Designing a nanobody against a Bacillaceae cell-wall binding lipoprotein

The target is a cell-wall binding lipoprotein from Bacillaceae, or possibly one domain of it: MILLVGCSQNTAEDVFNHLEKAVELEQPFEEQQAVLVEAEEKEHQIYEEAIALGLDEFEQIIVLSDEALSSIDQREEAVSLEKESIESSYEEFKQVELLQEEFDDEELLSLFKGFSNEMESRYESYQQLFENYTHSIQLDRELFQLLKEEDLELIDLQTKIDEVNDSYQKVNELKEQFNDFTTQYNQSKQAFYEAANLDVTYVDSND

The starting binder is a nanobody of 113 residues: EVQLVESGGGVVQPGGSLRLSCVASRIIYGPLLMAWYRQTPGNQRDWLATIDLRNKKEYADSVKGRFTVSRDNAKNTVYLQMNSLRPEDTALYYCRDELRGYWGQGTLVTVSS

A model of the two together, with the target as the first chain:
Amino acid sequence: MILLVGCSQNTAEDVFNHLEKAVELEQPFEEQQAVLVEAEEKEHQIYEEAIALGLDEFEQIIVLSDEALSSIDQREEAVSLEKESIESSYEEFKQVELLQEEFDDEELLSLFKGFSNEMESRYESYQQLFENYTHSIQLDRELFQLLKEEDLELIDLQTKIDEVNDSYQKVNELKEQFNDFTTQYNQSKQAFYEAANLDVTYVDSND
Amino acid sequence: EVQLVESGGGVVQPGGSLRLSCVASRIIYGPLLMAWYRQTPGNQRDWLATIDLRNKKEYADSVKGRFTVSRDNAKNTVYLQMNSLRPEDTALYYCRDELRGYWGQGTLVTVSS
Repeated sequence: MILLVGCSQNTAEDVFNHLEKAVELEQPFEEQQAVLVEAEEKEHQIYEEAIALGLDEFEQIIVLSDEALSSIDQREEAVSLEKESIESSYEEFKQVELLQEEFDDEELLSLFKGFSNEMESRYESYQQLFENYTHSIQLDRELFQLLKEEDLELIDLQTKIDEVNDSYQKVNELKEQFNDFTTQYNQSKQAFYEAANLDVTYVDSND
Repeated sequence: EVQLVESGGGVVQPGGSLRLSCVASRIIYGPLLMAWYRQTPGNQRDWLATIDLRNKKEYADSVKGRFTVSRDNAKNTVYLQMNSLRPEDTALYYCRDELRGYWGQGTLVTVSS
């Protein structure tokens, strides 16, 4: 009797501690989201300025294009920080998976498996998002390098912007998928906390 | 996948005005060279106006001075302002991505009493 209660409750508390540490490890990922959005908006505005200029202003087109390329380099650094944050968080989450065999309560084990599967799907979807976003960054570089060509043909520019547009359509689809798995994971995690009698306000509510 | 959608067609009296819109949806960067055409039944599509990435505009003689093409790159939208409309302007109006050859669905303009 006493042994059964102690084993599952201690394991659930260990899971909680790991999952809360994993949340903390994703703070850099969250901080980079605004950086990426602002840089994308800046680079779009630079593009619009550059294409409005005539060839008698080609030196300004080069200045603008180089400003965008610098922003793209900084955005790529932000993506690297984002990935490092997600990888660190996932490494902490994997410590939780080692605890699966310690559960002797079937309800808690079922809830544990549920949120674990959703985190695995979330992580896989992030890998696809990272790969496709990195590809979009490469296309963005090519776009602004192309604007610096004095003999640029409109068809070549149109082809490049079509490639960029298509790549971001895919990125947006993957962002939606990642966000959906995050929501599912958070909900399933919360259900596990409730079933384990872990205080959902365990983190100080005075934030 | 870029899609072109025209709107703003309708019924107007001779001498009236309409503003047509062509939106390129689901894209970050809009098409670089856009044109307006119109078509009456049984005839080929007639070119009306072209606008490029630098707002350089060209017009068919039949509409010069009455029609104005413009663009709003922030909305990925090209406009055709049609003034002093005549019954012979009655047609299905299309926008076209000139470099890729894509057409919109068309919007009907009817000029009648």

The site is mostly helical and draws on two stretches of the target, roughly E43 to G54 and L143 to Q169. It offers hydrophobic side chains such as I51, L143, L154, L157, I161 and V164, along with the polar Q158, D162 and N165. Numbering runs sequentially along each chain and follows no antibody scheme.

In the starting binder, CDR1 lays Y29 and L32 against the helices, CDR2 presents L53 and R54, and CDR3 contributes L99 and R100. Each variant is built on the best design so far, the incumbent, and compared with it. All structures and binding effects here are computed predictions, not experimental measurements.

We begin with D to T at binder position 52, which does not appreciably alter the predicted association with the target. Neither the aspartate nor the threonine makes a lasting target contact from this CDR2 position, so the loss of a negative charge seems to matter little. Nearby, binder R54 picks up contact with target A52, while binder L53 lets go of target L154. The starting design remains the incumbent.

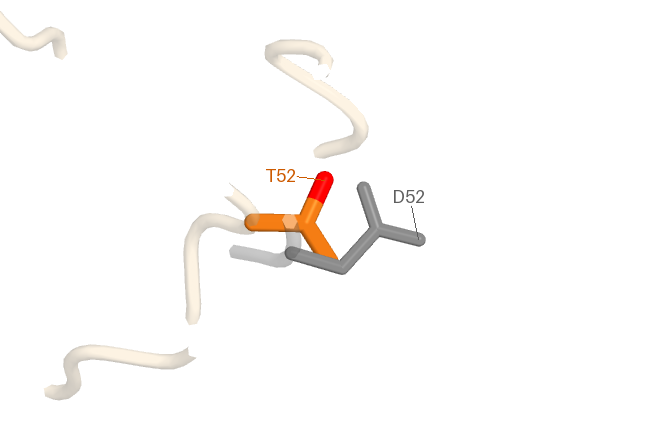
D to T at binder position 52, with the old side chain gray and the new one orange; target residues, blue in these close-ups, are too distant to be drawn here. In every panel, a dashed line is a polar contact in that particular model; the text goes by what most predictions agree on, which may be fewer bonds.

The variant with Y to L at position 29 and P to V at position 31 shows greatly reduced predicted binding. In the incumbent, binder Y29 nestles among target H44, Y47, L143, I161 and V164 and makes a backbone hydrogen bond to N165, whereas binder P31 only grazes target Q158. The variant cannot be placed reliably on the target. Leucine may fill the ring's space poorly, and losing proline may loosen CDR1, but the two effects cannot be separated. Neither substitution is kept.

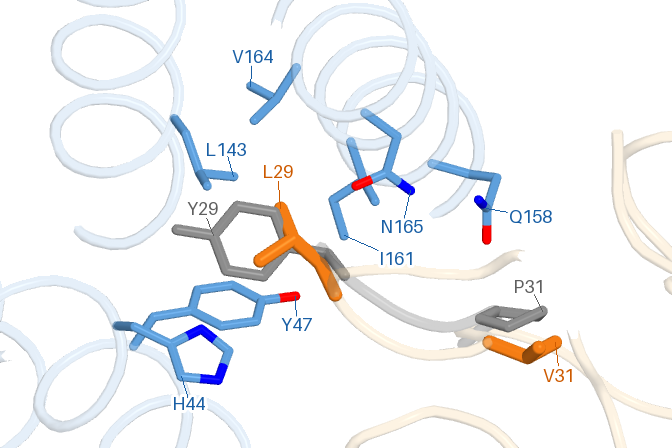
Y to L at binder position 29 and P to V at 31, with target residues including H44, Y47, Q158 and I161.

Changing L to A at position 33 and R to S at position 100 is expected to raise affinity for the target. Binder L33 has no persistent target contact, and the alanine just brushes target Q158. Binder R100 lies against target Q158 and D162 and forms a salt bridge with the latter; serine replaces all this with a hydrogen bond to D162. Elsewhere, binder E1 gains a backbone hydrogen bond to target D166, binder D97 comes near the like-charged target D162, and binder L53 loses target L154.

Smaller side chains may let the loops settle more comfortably, and an exposed salt bridge often yields little once the cost of shedding water is paid. Neither substitution can be credited alone, and both pass into the new incumbent.

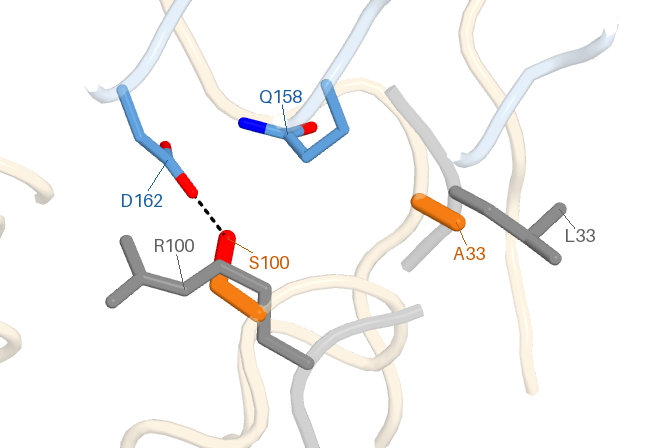
R to S at binder position 100 and L to A at 33, with target Q158 and D162.

Here is the takeaway for R to S at position 26 with Y to M at position 29: predicted binding deteriorates sharply. Beforehand, binder R26 rests on target Q169 and binder Y29 bridges the two stretches of the site. Afterwards there is no trustworthy bound arrangement from which to read contacts. Methionine is hydrophobic but flexible, and is plausibly a poor stand-in for a flat ring, though losing the arginine may also contribute. The incumbent stays.

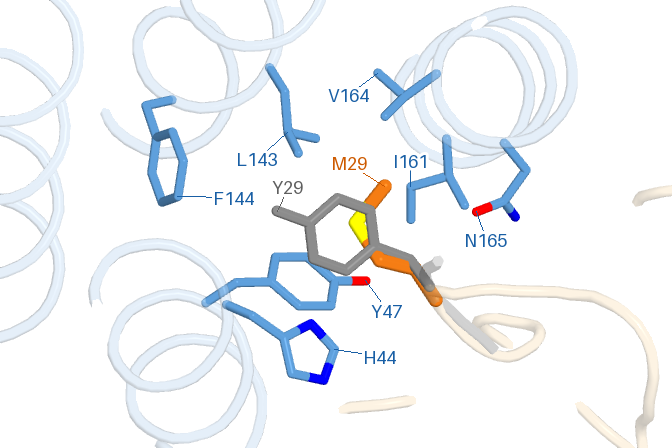
Y to M at binder position 29, with target residues including H44, Y47, L143, F144 and I161.

With L to F at position 53, the design outperforms the incumbent in predicted binding. The leucine at this CDR2 position reaches only target I51, while phenylalanine lies against both I51 and L154. A broad aromatic ring probably covers this hydrophobic patch more fully, shielding it from water. Since the substitution comes alone, the gain can be assigned to it, and F53 is carried forward.

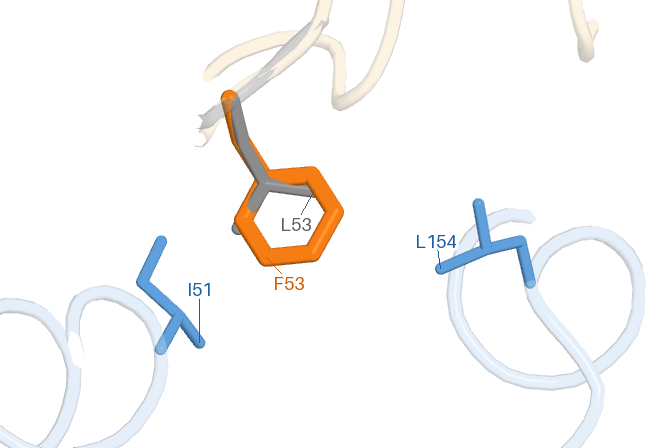
L to F at binder position 53, with target I51 and L154.

Relative to the incumbent, S to F at position 100 weakens the modelled association. The serine's hydrogen bond to target D162 gives way to a ring spread over target I155, Q158, T159 and D162, and binder D97 no longer sits close to D162. Wider contact and less charge repulsion sound attractive, but a carboxylate now faces a nonpolar group in place of a hydrogen bond donor, which likely costs more. S100 is retained.

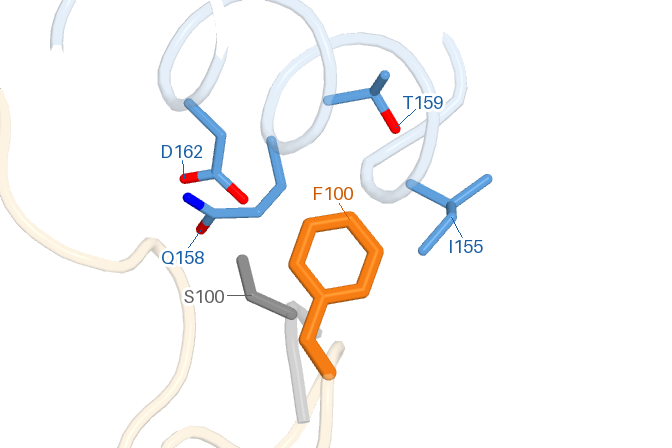
S to F at binder position 100, with target I155, Q158, T159 and D162.

The variant combining F to L at position 53 with S to T at position 100 shows much poorer computed binding. The restored leucine touches target I51 and L154, just as phenylalanine does, so any advantage of the ring presumably lies in how well it covers them. Threonine leans on target Q158 and, despite its hydroxyl, lacks the hydrogen bond to D162. Binder R26 also loses target Q169. Undoing an earlier gain and dropping a polar contact may both contribute, and the incumbent stands.

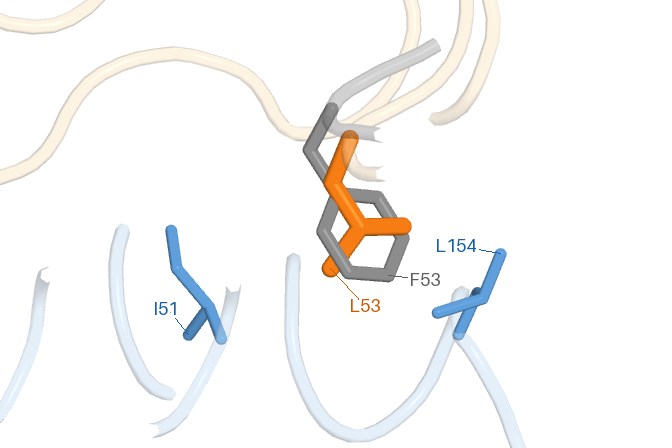
F to L at binder position 53, with target I51 and L154.

Y to N at position 29 is expected to lower affinity drastically. The tyrosine's contacts with target H44, Y47, L143, I161 and V164 have no clear successor, because the variant finds no dependable position on the target. This time position 29 changes alone, so it accounts for the loss. A short polar amide is probably unable to fill a largely hydrophobic pocket. Y29 stays.

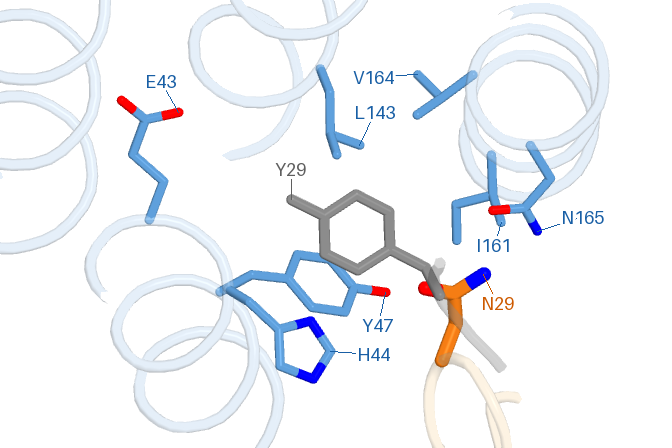
Y to N at binder position 29, with target residues including E43, H44, Y47, I161 and V164.

For Y to F at position 29 with G to N at position 30, the takeaway is that predicted binding falls steeply. Phenylalanine keeps most of the tyrosine's neighbors but loses target L143, and it touches target N165 without the backbone hydrogen bond. Binder position 30 trades a glancing contact with target I161 for one with E48. The whole binder shifts: its F53 gains target L152 and L157 and its R54 gains target L55, while its E1, R26 and I27 lose their contacts with target D166, Q169 and N165, respectively.

The missing hydroxyl, the replacement of a flexible glycine, or both could be responsible. Keeping an aromatic ring is not enough in this pairing, and neither substitution is adopted.

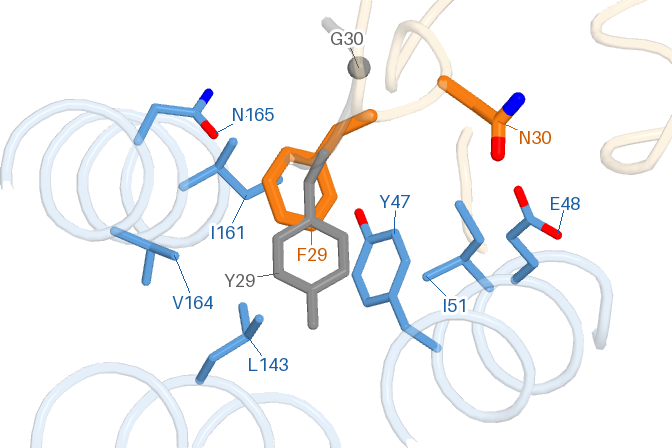
Y to F at binder position 29 and G to N at 30, with target residues including Y47, E48, L143 and N165.

With L to V at position 99, the design is predicted to underperform the incumbent by a wide margin. Binder L99 sits against target L154 and Q158. Valine keeps both and adds I155, but the neighboring binder S100 loses its hydrogen bond to target D162. Valine is shorter and branches next to the backbone, so it may change how this part of CDR3 seats. The leucine remains.

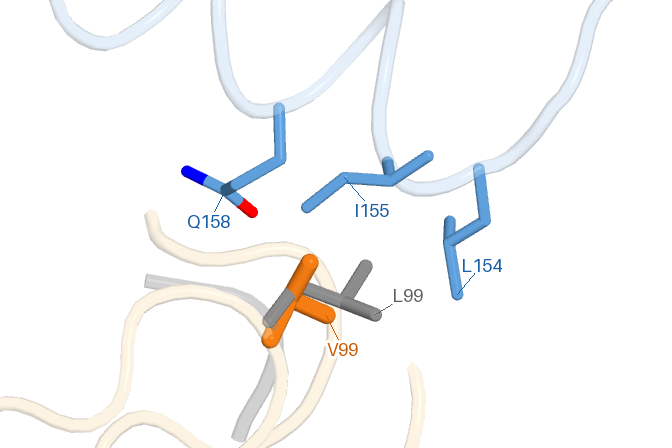
L to V at binder position 99, with target L154, I155 and Q158.

Compared with the incumbent, L to Q at position 32 weakens the predicted association. The backbone hydrogen bond to target Q158 survives, but the side chain leaves target L157, Q158 and I161 for I51. Binder A33 and D52 now touch target L154, and binder F53 reaches target L152. Against that, binder E1 and R54 lose hydrogen bonds to target D166 and L53, respectively, and binder R26 parts from target Q169. A polar amide seems ill suited to the hydrophobic surface that leucine covers, and L32 is kept.

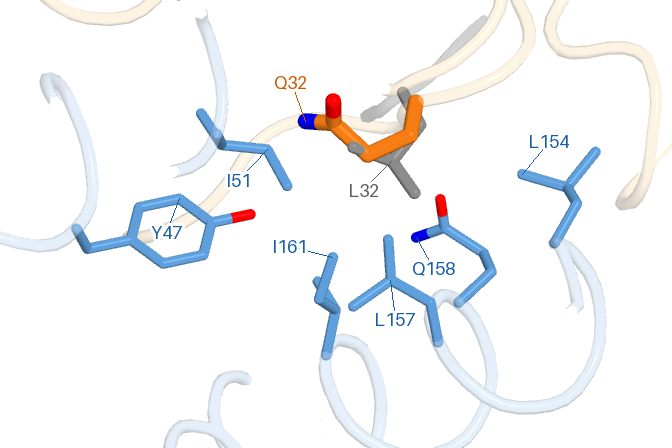
L to Q at binder position 32, with target residues including I51, L157, Q158 and I161.

The variant with D to E at position 97 shows improved predicted binding. Both acids lie near the negatively charged target D162, but the longer glutamate also rests against target Q158. In CDR2, binder R54 gains a hydrogen bond to the backbone of target A52. The extra methylene plausibly adds packing and gives the carboxylate more freedom, although the like charges remain close. E97 joins the incumbent.

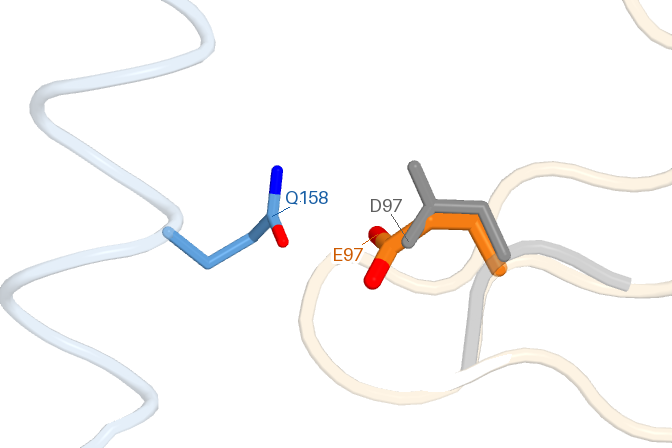
D to E at binder position 97, with target Q158.

Changing I to Q at position 27 and Y to G at position 29 is expected to lower affinity severely. In the incumbent, binder I27 lies against target N165 and binder Y29 fills its pocket; the variant has no convincing placement. Glycine removes the side chain altogether, which fits the earlier sensitivity at position 29, though the share due to position 27 is unknown. Both substitutions are discarded.

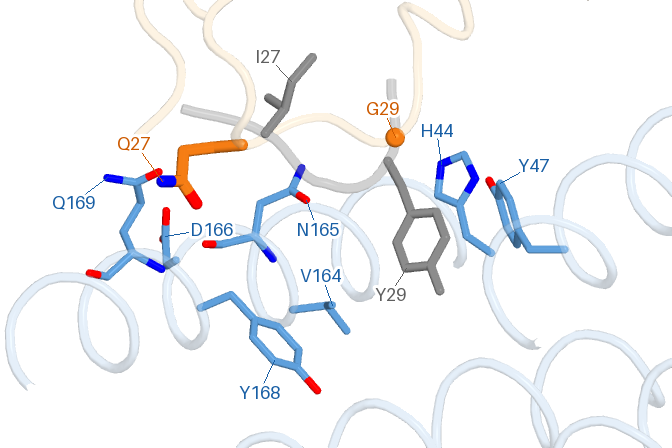
Y to G at binder position 29 and I to Q at 27, laid onto the earlier design's pose, with target residues including H44, Y47, N165 and Y168.

The takeaway for G to A at position 30 is that predicted binding holds about steady. Glycine and alanine each make only slight contact with target I161. There appears to be room for a methyl group but little for it to gain, and this does not tell us whether the larger asparagine would be tolerated alone. The incumbent keeps G30.

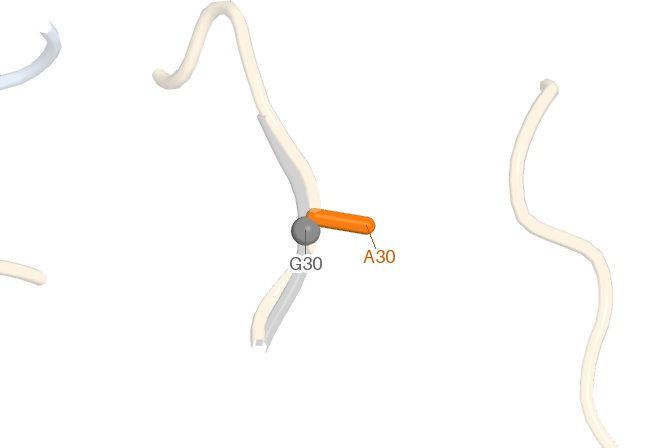
G to A at binder position 30, with no target residue near enough to be drawn.

With R to L at position 26 and Y to N at position 102, the design trails the incumbent in computed binding. Binder R26 lies along target Q169, whereas leucine only skims N165 and Q169. Binder Y102 has a marginal contact with target D162 that asparagine does not sustain. Thinner contact at the edge of the interface may explain the loss, but either substitution could be responsible, and neither is kept.

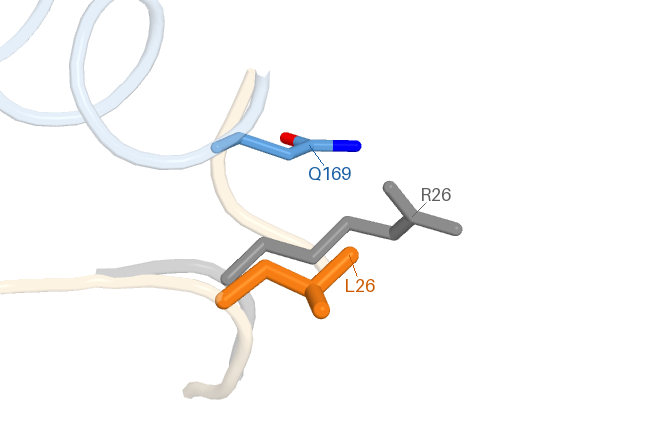
R to L at binder position 26, with target Q169.

Relative to the incumbent, L to I at position 99 weakens the modelled association. Isoleucine retains target L154 and Q158 and adds I155, so the contacts alone do not explain the result. Like valine, it branches next to the backbone, which suggests that shape matters here as well as hydrophobicity. The incumbent is unchanged.

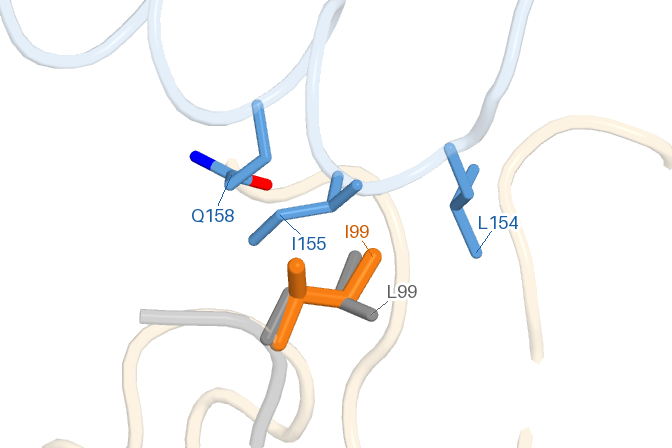
L to I at binder position 99, with target L154, I155 and Q158.

The variant with L to N at position 99 shows reduced predicted binding. Asparagine keeps target Q158 but exchanges L154 for I155, and binder R54 loses its hydrogen bond to the backbone of target A52. Asparagine branches where leucine does but is polar. Taken with valine and isoleucine, this suggests that the position needs both leucine's shape and its nonpolar character. L99 stays.

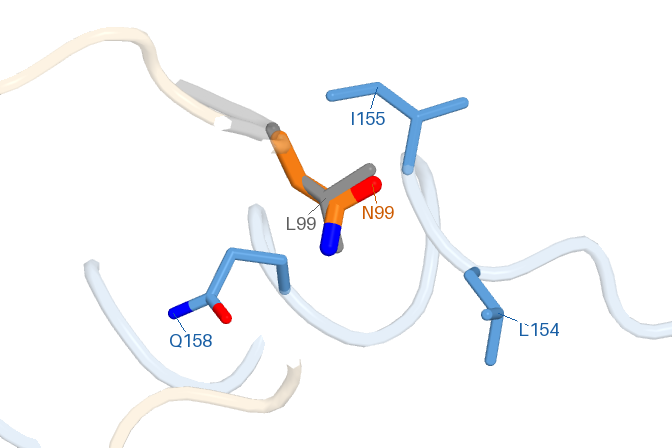
L to N at binder position 99, with target L154, I155 and Q158.

The best design overall carries L to A at position 33, L to F at 53, D to E at 97 and R to S at 100. It is predicted to bind far better than the starting design, and its interface is modelled with confidence.

Its sequence is: EVQLVESGGGVVQPGGSLRLSCVASRIIYGPLAMAWYRQTPGNQRDWLATIDFRNKKEYADSVKGRFTVSRDNAKNTVYLQMNSLRPEDTALYYCREELSGYWGQGTLVTVSS

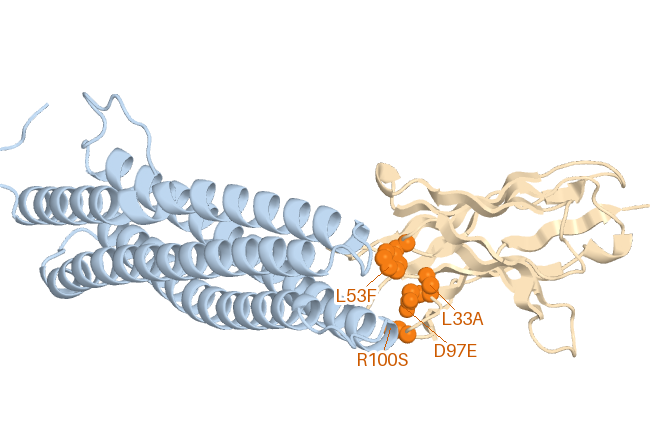
The whole final complex, with the target pale blue, the binder pale orange and the side chains that differ from the start as orange spheres.

What, then, does this target want from a binder? The predictions favor a tyrosine at binder position 29, seated among target H44, Y47, L143, I161 and V164, with CDR1 backbone hydrogen bonds to target N165 and Q158. They favor hydrophobic side chains of particular shapes across the rest of the site: leucine at 32 against target L157 and I161, phenylalanine at 53 over target I51 and L154, and leucine at 99 against target L154 and Q158.

Near target Q158 and D162, they favor glutamate over aspartate at binder position 97 and a small hydrogen-bonding serine at 100, whose advantage over arginine is seen only together with alanine at 33. Binder R54, bonded to the backbone of target I51 to L53, and binder R26, against target Q169, provide supporting contacts, though neither is tested alone.

The predictions argue against replacing binder Y29, against polar amides at 32 or 99, against branching next to the backbone at 99, and against a bulky ring at 100. Touching more of the target is no guarantee of better predicted binding when the shape or polarity of the side chain does not suit the surface.